A nanobody against a Panagrellus redivivus protein-tyrosine-phosphatase

The surface this nanobody covers on the Panagrellus redivivus protein-tyrosine-phosphatase is built from helices and neighboring loops, with lysines and arginines among polar and nonpolar side chains. All structures and binding outcomes here are computed, and none has been measured.

Target sequence: MYSYKLYVYGINGLAPITVVTRLTGCKGISPKELFILYFVSPICGSAFGNILMTSPKPAQKVTSLDDKSILLSGKTLRDQLVEMTDTMFNDRYMLIDVRKPHEYEGGHIKHAINIYQKDQTVKYLYERDCFNIRKFRIPIFYSETKTRALLMLQAVRKADRGRNMSRYAFLDYPEQYVLDGGYKEFYTSFNAERDLCEPNLYVPRQQG

Starting nanobody: EVQLVESGGGLVQAGGSLRLSCVASGIDIKDDMMAWYRQPPGNERDWVATIDDDKKEYADSVKGRFTVSRDNAKNTLYLQMNSLEPEDTATYYCWDVDSDIWGQGTLVTVSS

Structure prediction before any mutation:
């Protein structure tokens, strides 16, 4: 395990942060990749727009992902939630619950925000004051199963392509995922772990 | 049991109109995102229209000619198809996106 100090520009000047990495399985990880993984800069809104990253910029956007690679397993998401701190998770991912508000309020995955309309999701991802921070995060969409989330990902990808028509193969959000099995399967599989869902409950869309 | 049943298809001359119905049983569709798809002979399913709450969206090929609606009291989704063209010939399917349930389809044939 390695520890690195980085300096971030805050309201009161430069402040050090400590970046910690795992030794196991990180033999091919360069110091540049480590800095990208652990930068804390979740600034949205007027008061928090001044964090300066001191590492090399993340790699530029690349061509679109393979359609078969857009499904994220519940186990993979669970492992990320358990292995990362809350800050690290939110700096890397945007977990978006695309169910209706009463389903979200009745139980949702930790860190998830609720945006269920396509135009509001696009507005969120491209919001002028937050786009320069959010574009370095990976959107993960989920619905009750996966179908509404797949349509949401497609709508976001269509908007991204429309914004970048003059830049061949460029996307602002090249990496995006849909939670395979949705909240229903995630909750059913992992509800024994009390800190993964908030509340640790599930309100089905259909009320029989 | 849960099912969606489409009806109202048939043979119609170009320029004519049809109204398709999709009756849901075993589920309540009033809060669901519902969609119409169509499959022309020998081709894949194509999106036609979507309704979610009061928001309606249409494929470019049907805008201004087709209208999606639902009647919550009858638990029924509708597709009003006007100014039909031979290219509209297809099997039409309704889809409850949130439940991931499809109907078995209703055939629409538009003759010239």

Numbering runs sequentially along each chain, without an antibody numbering scheme. Substitutions are always in the binder, mostly in its binding loops, CDR1 to CDR3. Each step modifies the working design, the best so far, and is compared with it.

Step 1 makes M33W/D54E/S99I, one substitution in each CDR. The starting design has no reliable placement, so the old contacts are unknown. The variant is a far better predicted binder and becomes the working design. W33 lies against target K118, R148, L151 and M152, I99 rests on target R205, and E54 has no consistent partner. The broad tryptophan ring plausibly anchors the binder, though its share cannot be isolated.

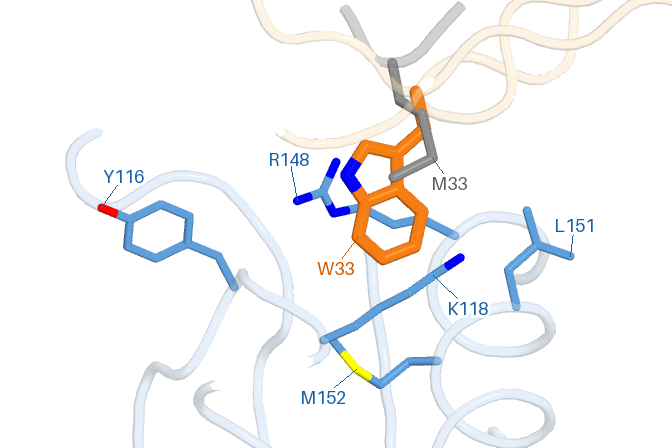
M33W beside target K118, R148, L151 and M152, with the old side chain gray, the new one orange and target residues blue. In every panel, a dashed line is a polar contact in that particular model; the text counts only contacts that most of the models share.

Step 2 tries D28F/D98G/D100E. The backbone of D28, in CDR1, hydrogen-bonds to target R205; in CDR3, D98 forms a salt bridge with target R148 and D100 rests on target T147. This ranks far lower and has no dependable pose. Glycine removes the salt bridge and loosens the loop, a likely contribution.

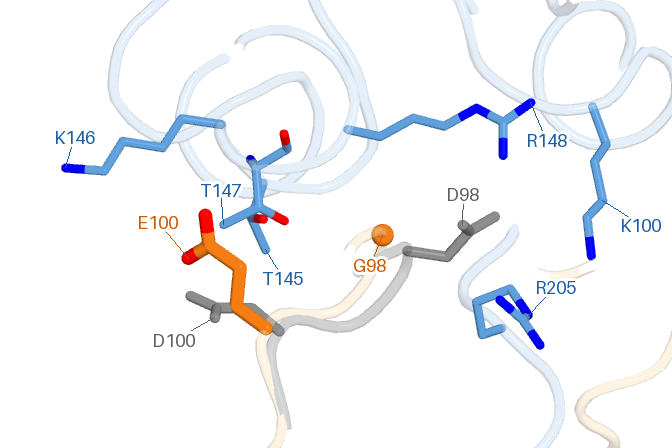
D98G and D100E, overlaid on the earlier pose, near target T147, R148 and R205.

Step 3 is D28I/K30S, in CDR1, where the old residues hydrogen-bond through their backbones to target R205 and K100, respectively. The result is a much poorer predicted binder that cannot be placed reliably. Backbone bonds could survive either substitution, so the contacts do not explain this.

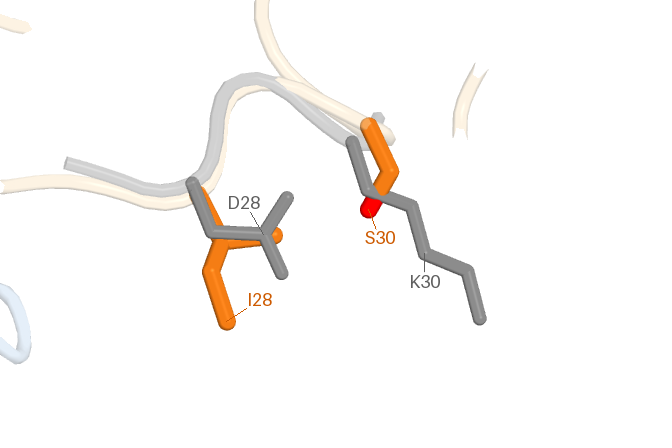
D28I and K30S, with no target residue near enough to draw.

Step 4, D28E/D100Y, again changes the aspartates at target R205 and T147. The design ranks far lower, its position uncertain. Tyrosine may be too bulky beside T147, but the two effects are inseparable.

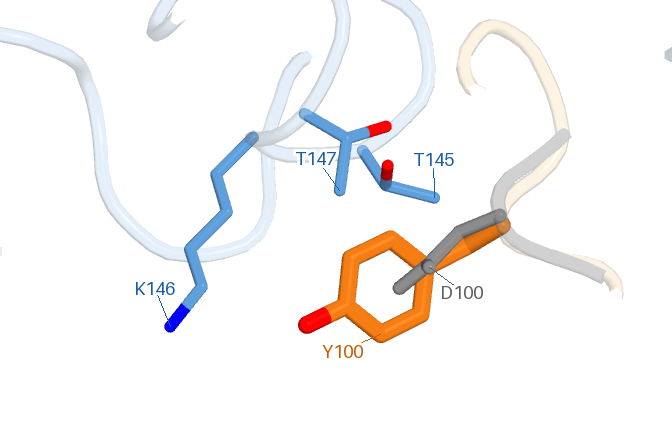
D100Y, overlaid on the earlier pose, near target T145, K146 and T147.

Step 5 alters CDR3 with V97W/I99G/D100Q. V97 nestles against target T147, R148 and L151, its backbone bonded to T147, while I99 covers R205 and D100 meets T147. A far poorer predicted binder results, with no settled pose. Crowding at 97, lost packing at 99 or lost charge at 100 could each contribute.

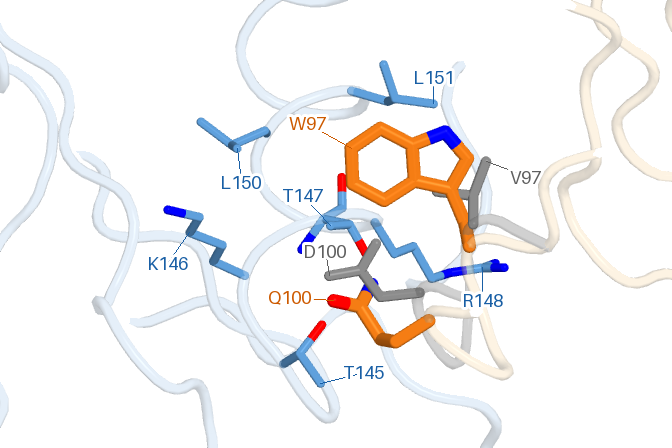
V97W and D100Q, overlaid on the earlier pose, near target T147, R148 and L151.

Step 6 makes D28W/K55N. D28 has its backbone bond to target R205, and K55, in CDR2, has no lasting contact. The variant ranks higher and becomes the working design. W28 keeps the bond and adds packing against target Q207, while N55 remains unengaged. The added ring contact is the likelier cause, although neither substitution is tested alone.

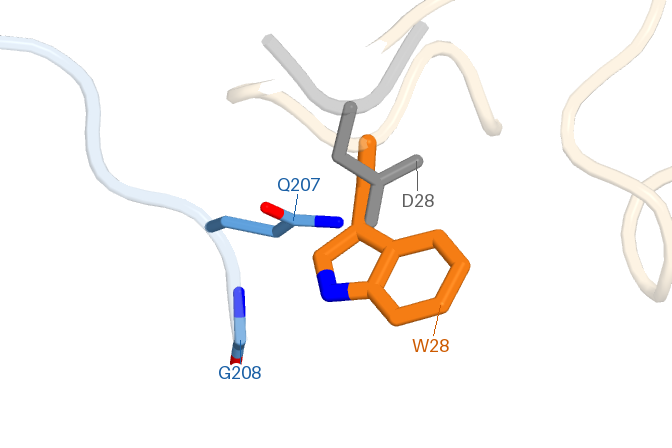
D28W beside target Q207 and G208.

Step 7 tries G26T/D32S in CDR1. G26 just grazes target Q207, and D32 forms salt bridges with target K100 and R205. This is a far poorer predicted binder, without a trustworthy pose. Serine cannot balance those positive charges, and threonine may restrict a backbone that needs glycine's freedom.

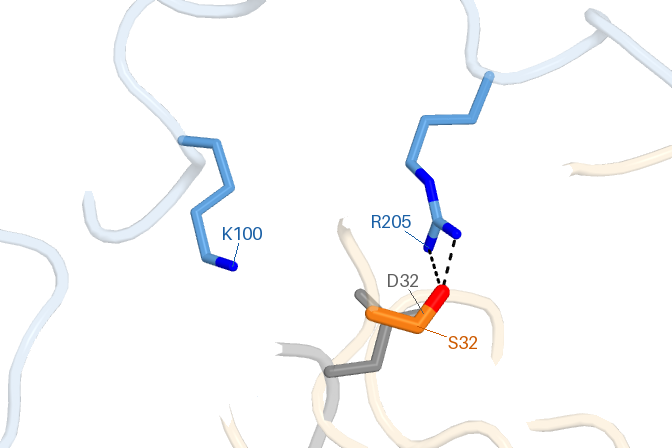
D32S near target K100 and R205.

Step 8 is G26I/D98E/D100F. G26 skims target Q207, D98 now bridges both R148 and R205, and D100 lies on T147. The ranking falls steeply and the placement becomes unreliable. Glutamate keeps the charge at 98, so reach may matter there, or the added bulk at 26 or 100 may be responsible.

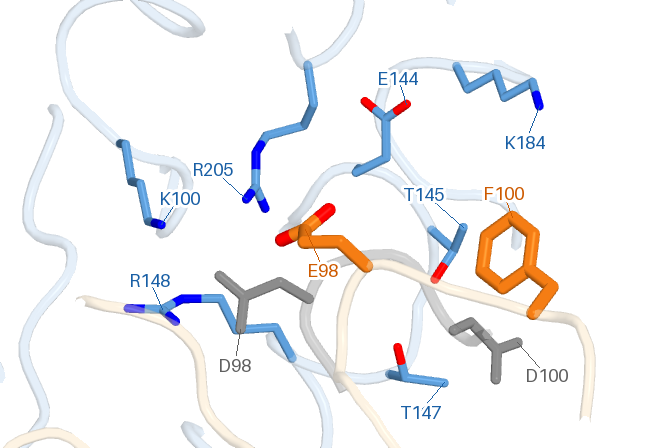
D98E and D100F, overlaid on the earlier pose, near target T147, R148 and R205.

Step 9, W28E/V97A, replaces the ring on target Q207 and the valine against T147, R148 and L151. It ranks far lower. E28 keeps the backbone bond to R205 but loses the Q207 packing, and A97 only brushes valine's partners. Binder W95 gains contact with L151 and D100 a hydrogen bond to T147, apparently too little to offset the lost packing.

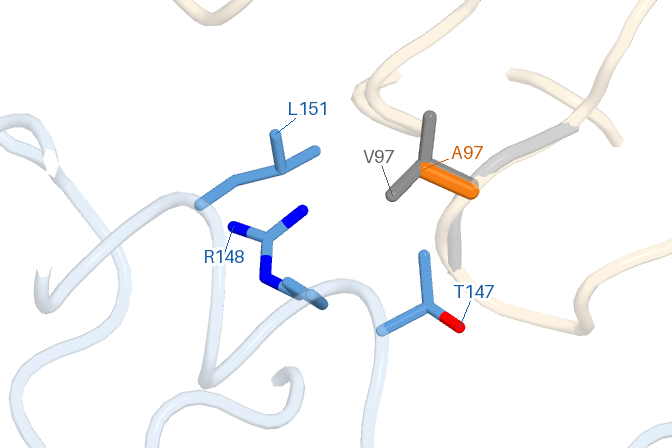
V97A beside target T147, R148 and L151.

Step 10 makes D98L/D100E, changing the aspartate between target R148 and R205 and the one on T147. The variant is a much poorer predicted binder, and no clear pose emerges. Leucine roughly matches aspartate's shape but lacks its charge, probably leaving the arginines unpaired.

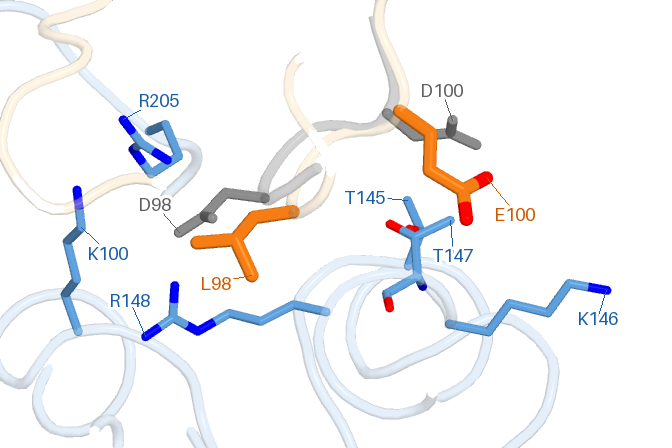
D98L and D100E, overlaid on the earlier pose, near target T147, R148 and R205.

Step 11 tries G26L/I99R, where G26 lightly contacts target Q207 and I99 lies along R205. It ranks far lower, with no dependable placement. An arginine facing R205 may be repelled, and leucine may strain CDR1.

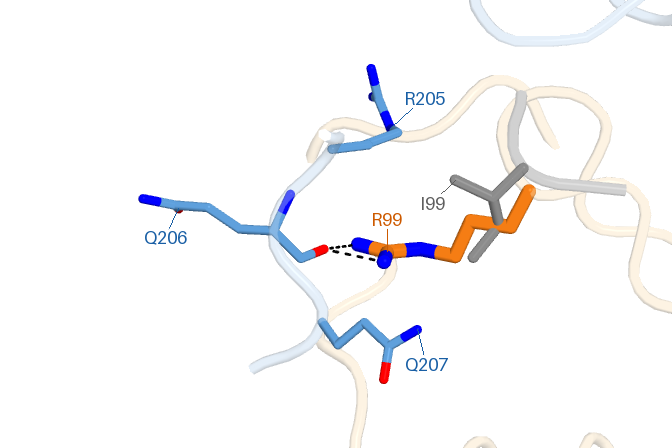
I99R near target R205, Q206 and Q207.

Step 12 is D53N/D98E/D100N. D53, in CDR2, rests on target Q117 and hydrogen-bonds to the K118 backbone; D98 pairs with R148 and R205, and D100 touches T147. Conservative as these look, they give a far poorer predicted binder of uncertain position. Reduced negative charge against a basic surface is a plausible reason, as is the longer reach at 98.

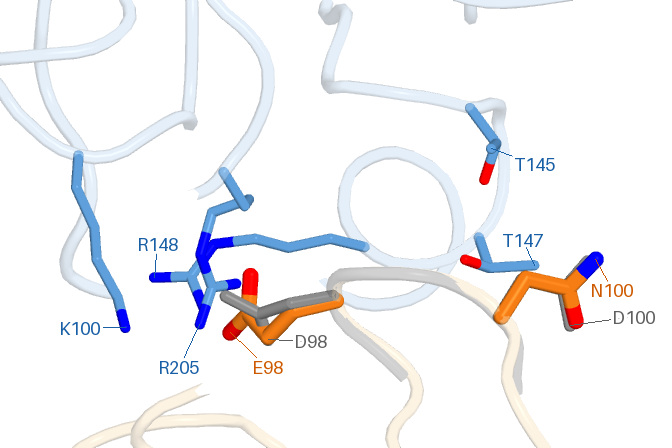
D98E and D100N, overlaid on the earlier pose, near target T147, R148 and R205.

Step 13, D53R/D100E, changes the aspartate at target Q117 and K118 along with the one at T147. The design ranks much lower and lacks a reliable pose. Arginine cannot accept the backbone hydrogen bond and brings positive charge toward K118, though E100 may share the blame.

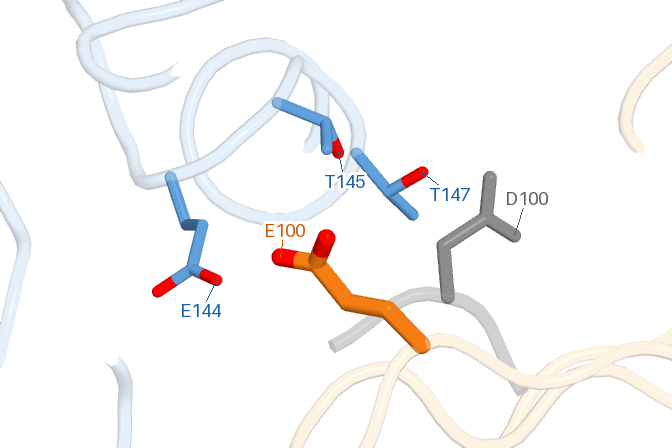
D100E near target E144, T145 and T147.

Step 14 makes I27F/D32E/I99L. Both isoleucines, in CDR1 and CDR3, press on target R205, and D32 bridges R205 and K100. The outcome is a far poorer predicted binder with no firm placement. Charge and nonpolar character are preserved, which suggests that shape matters around R205.

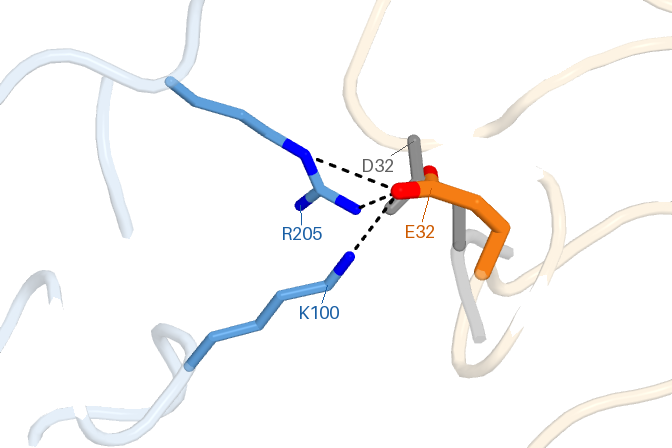
D32E near target K100 and R205.

Step 15 tries D52T/E54K in CDR2. D52 lies against target K118 in a salt bridge, while E54 sits near the like-charged target D119. This ranks far lower, and the pose is unresolved. Any relief near D119 is presumably outweighed by losing the bridge or adding positive charge near K118.

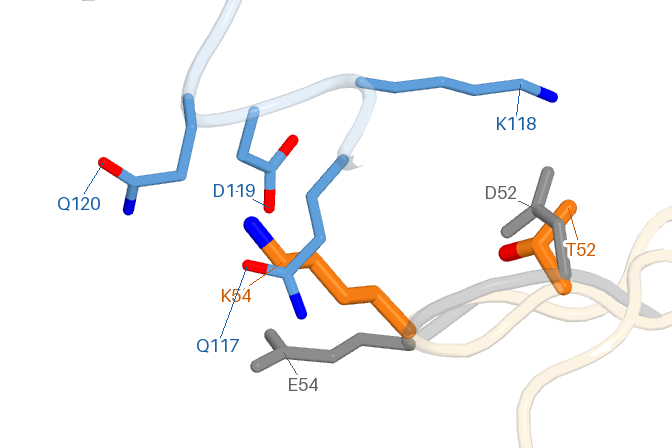
D52T and E54K, overlaid on the earlier pose, near target K118 and D119.

Step 16 is K56P/V97Y. K56, in CDR2, has no regular partner, and V97 sits against target T147, R148 and L151. The variant is a far better predicted binder and becomes the working design. Y97 covers T147 and L151 and makes a backbone-to-backbone hydrogen bond with R148. P56 stays off the target, but CDR2 contacts shift: D53 and E54 now lie against K118, and E54 adds a salt bridge to it. Meanwhile D52 loses its packing on K118, D53 on Q117 and W95 on T147. Tyrosine may fill its site better and proline may stiffen CDR2; their contributions cannot be separated.

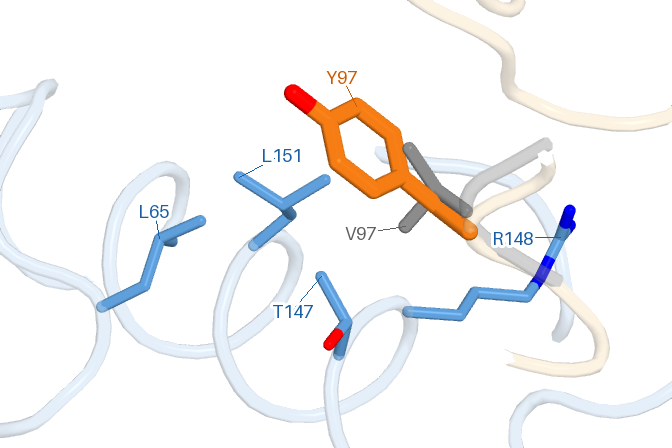
V97Y beside target L65, T147, R148 and L151.

This design is the best overall, ranking far above the start with a confidently modelled interface. It carries D28W/M33W/D54E/K55N/K56P/V97Y/S99I.

Final nanobody: EVQLVESGGGLVQAGGSLRLSCVASGIWIKDDWMAWYRQPPGNERDWVATIDDENPEYADSVKGRFTVSRDNAKNTLYLQMNSLEPEDTATYYCWDYDIDIWGQGTLVTVSS

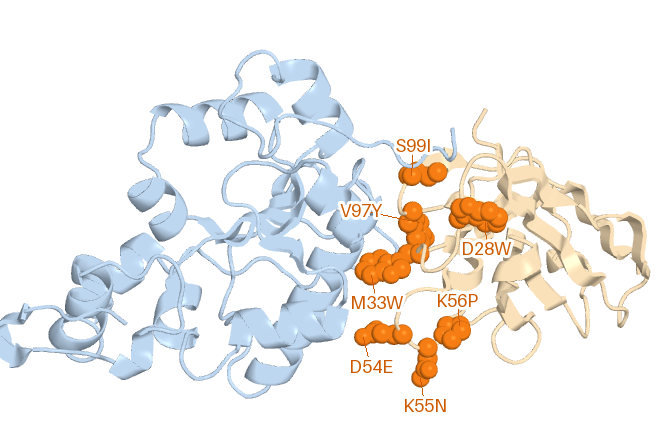
The final complex, target pale blue and binder pale orange, with side chains that differ from the start as orange spheres.

The predictions favor acidic side chains facing this target's positive charges: binder D32 at K100 and R205, D98 at R148 and R205, and D52, D53 and E54 around K118. Binder D100 hydrogen-bonds to the target's T145 to T147 stretch. They also favor aromatic packing, with binder W33 over K118, R148, L151 and M152, Y97 on T147 and L151, and W28 on Q207. Binder I27 and I99 flank R205, while the CDR1 backbone at G26, I27, W28 and K30 bonds to Q207, R205 and K100.

Because every substitution comes with others, the cautions are inferences. The predictions argue against removing or lengthening the aspartates at 32, 98 and 100, putting positive charge at 53, 54 or 99, replacing G26, shrinking 97 and reshaping the isoleucines around R205.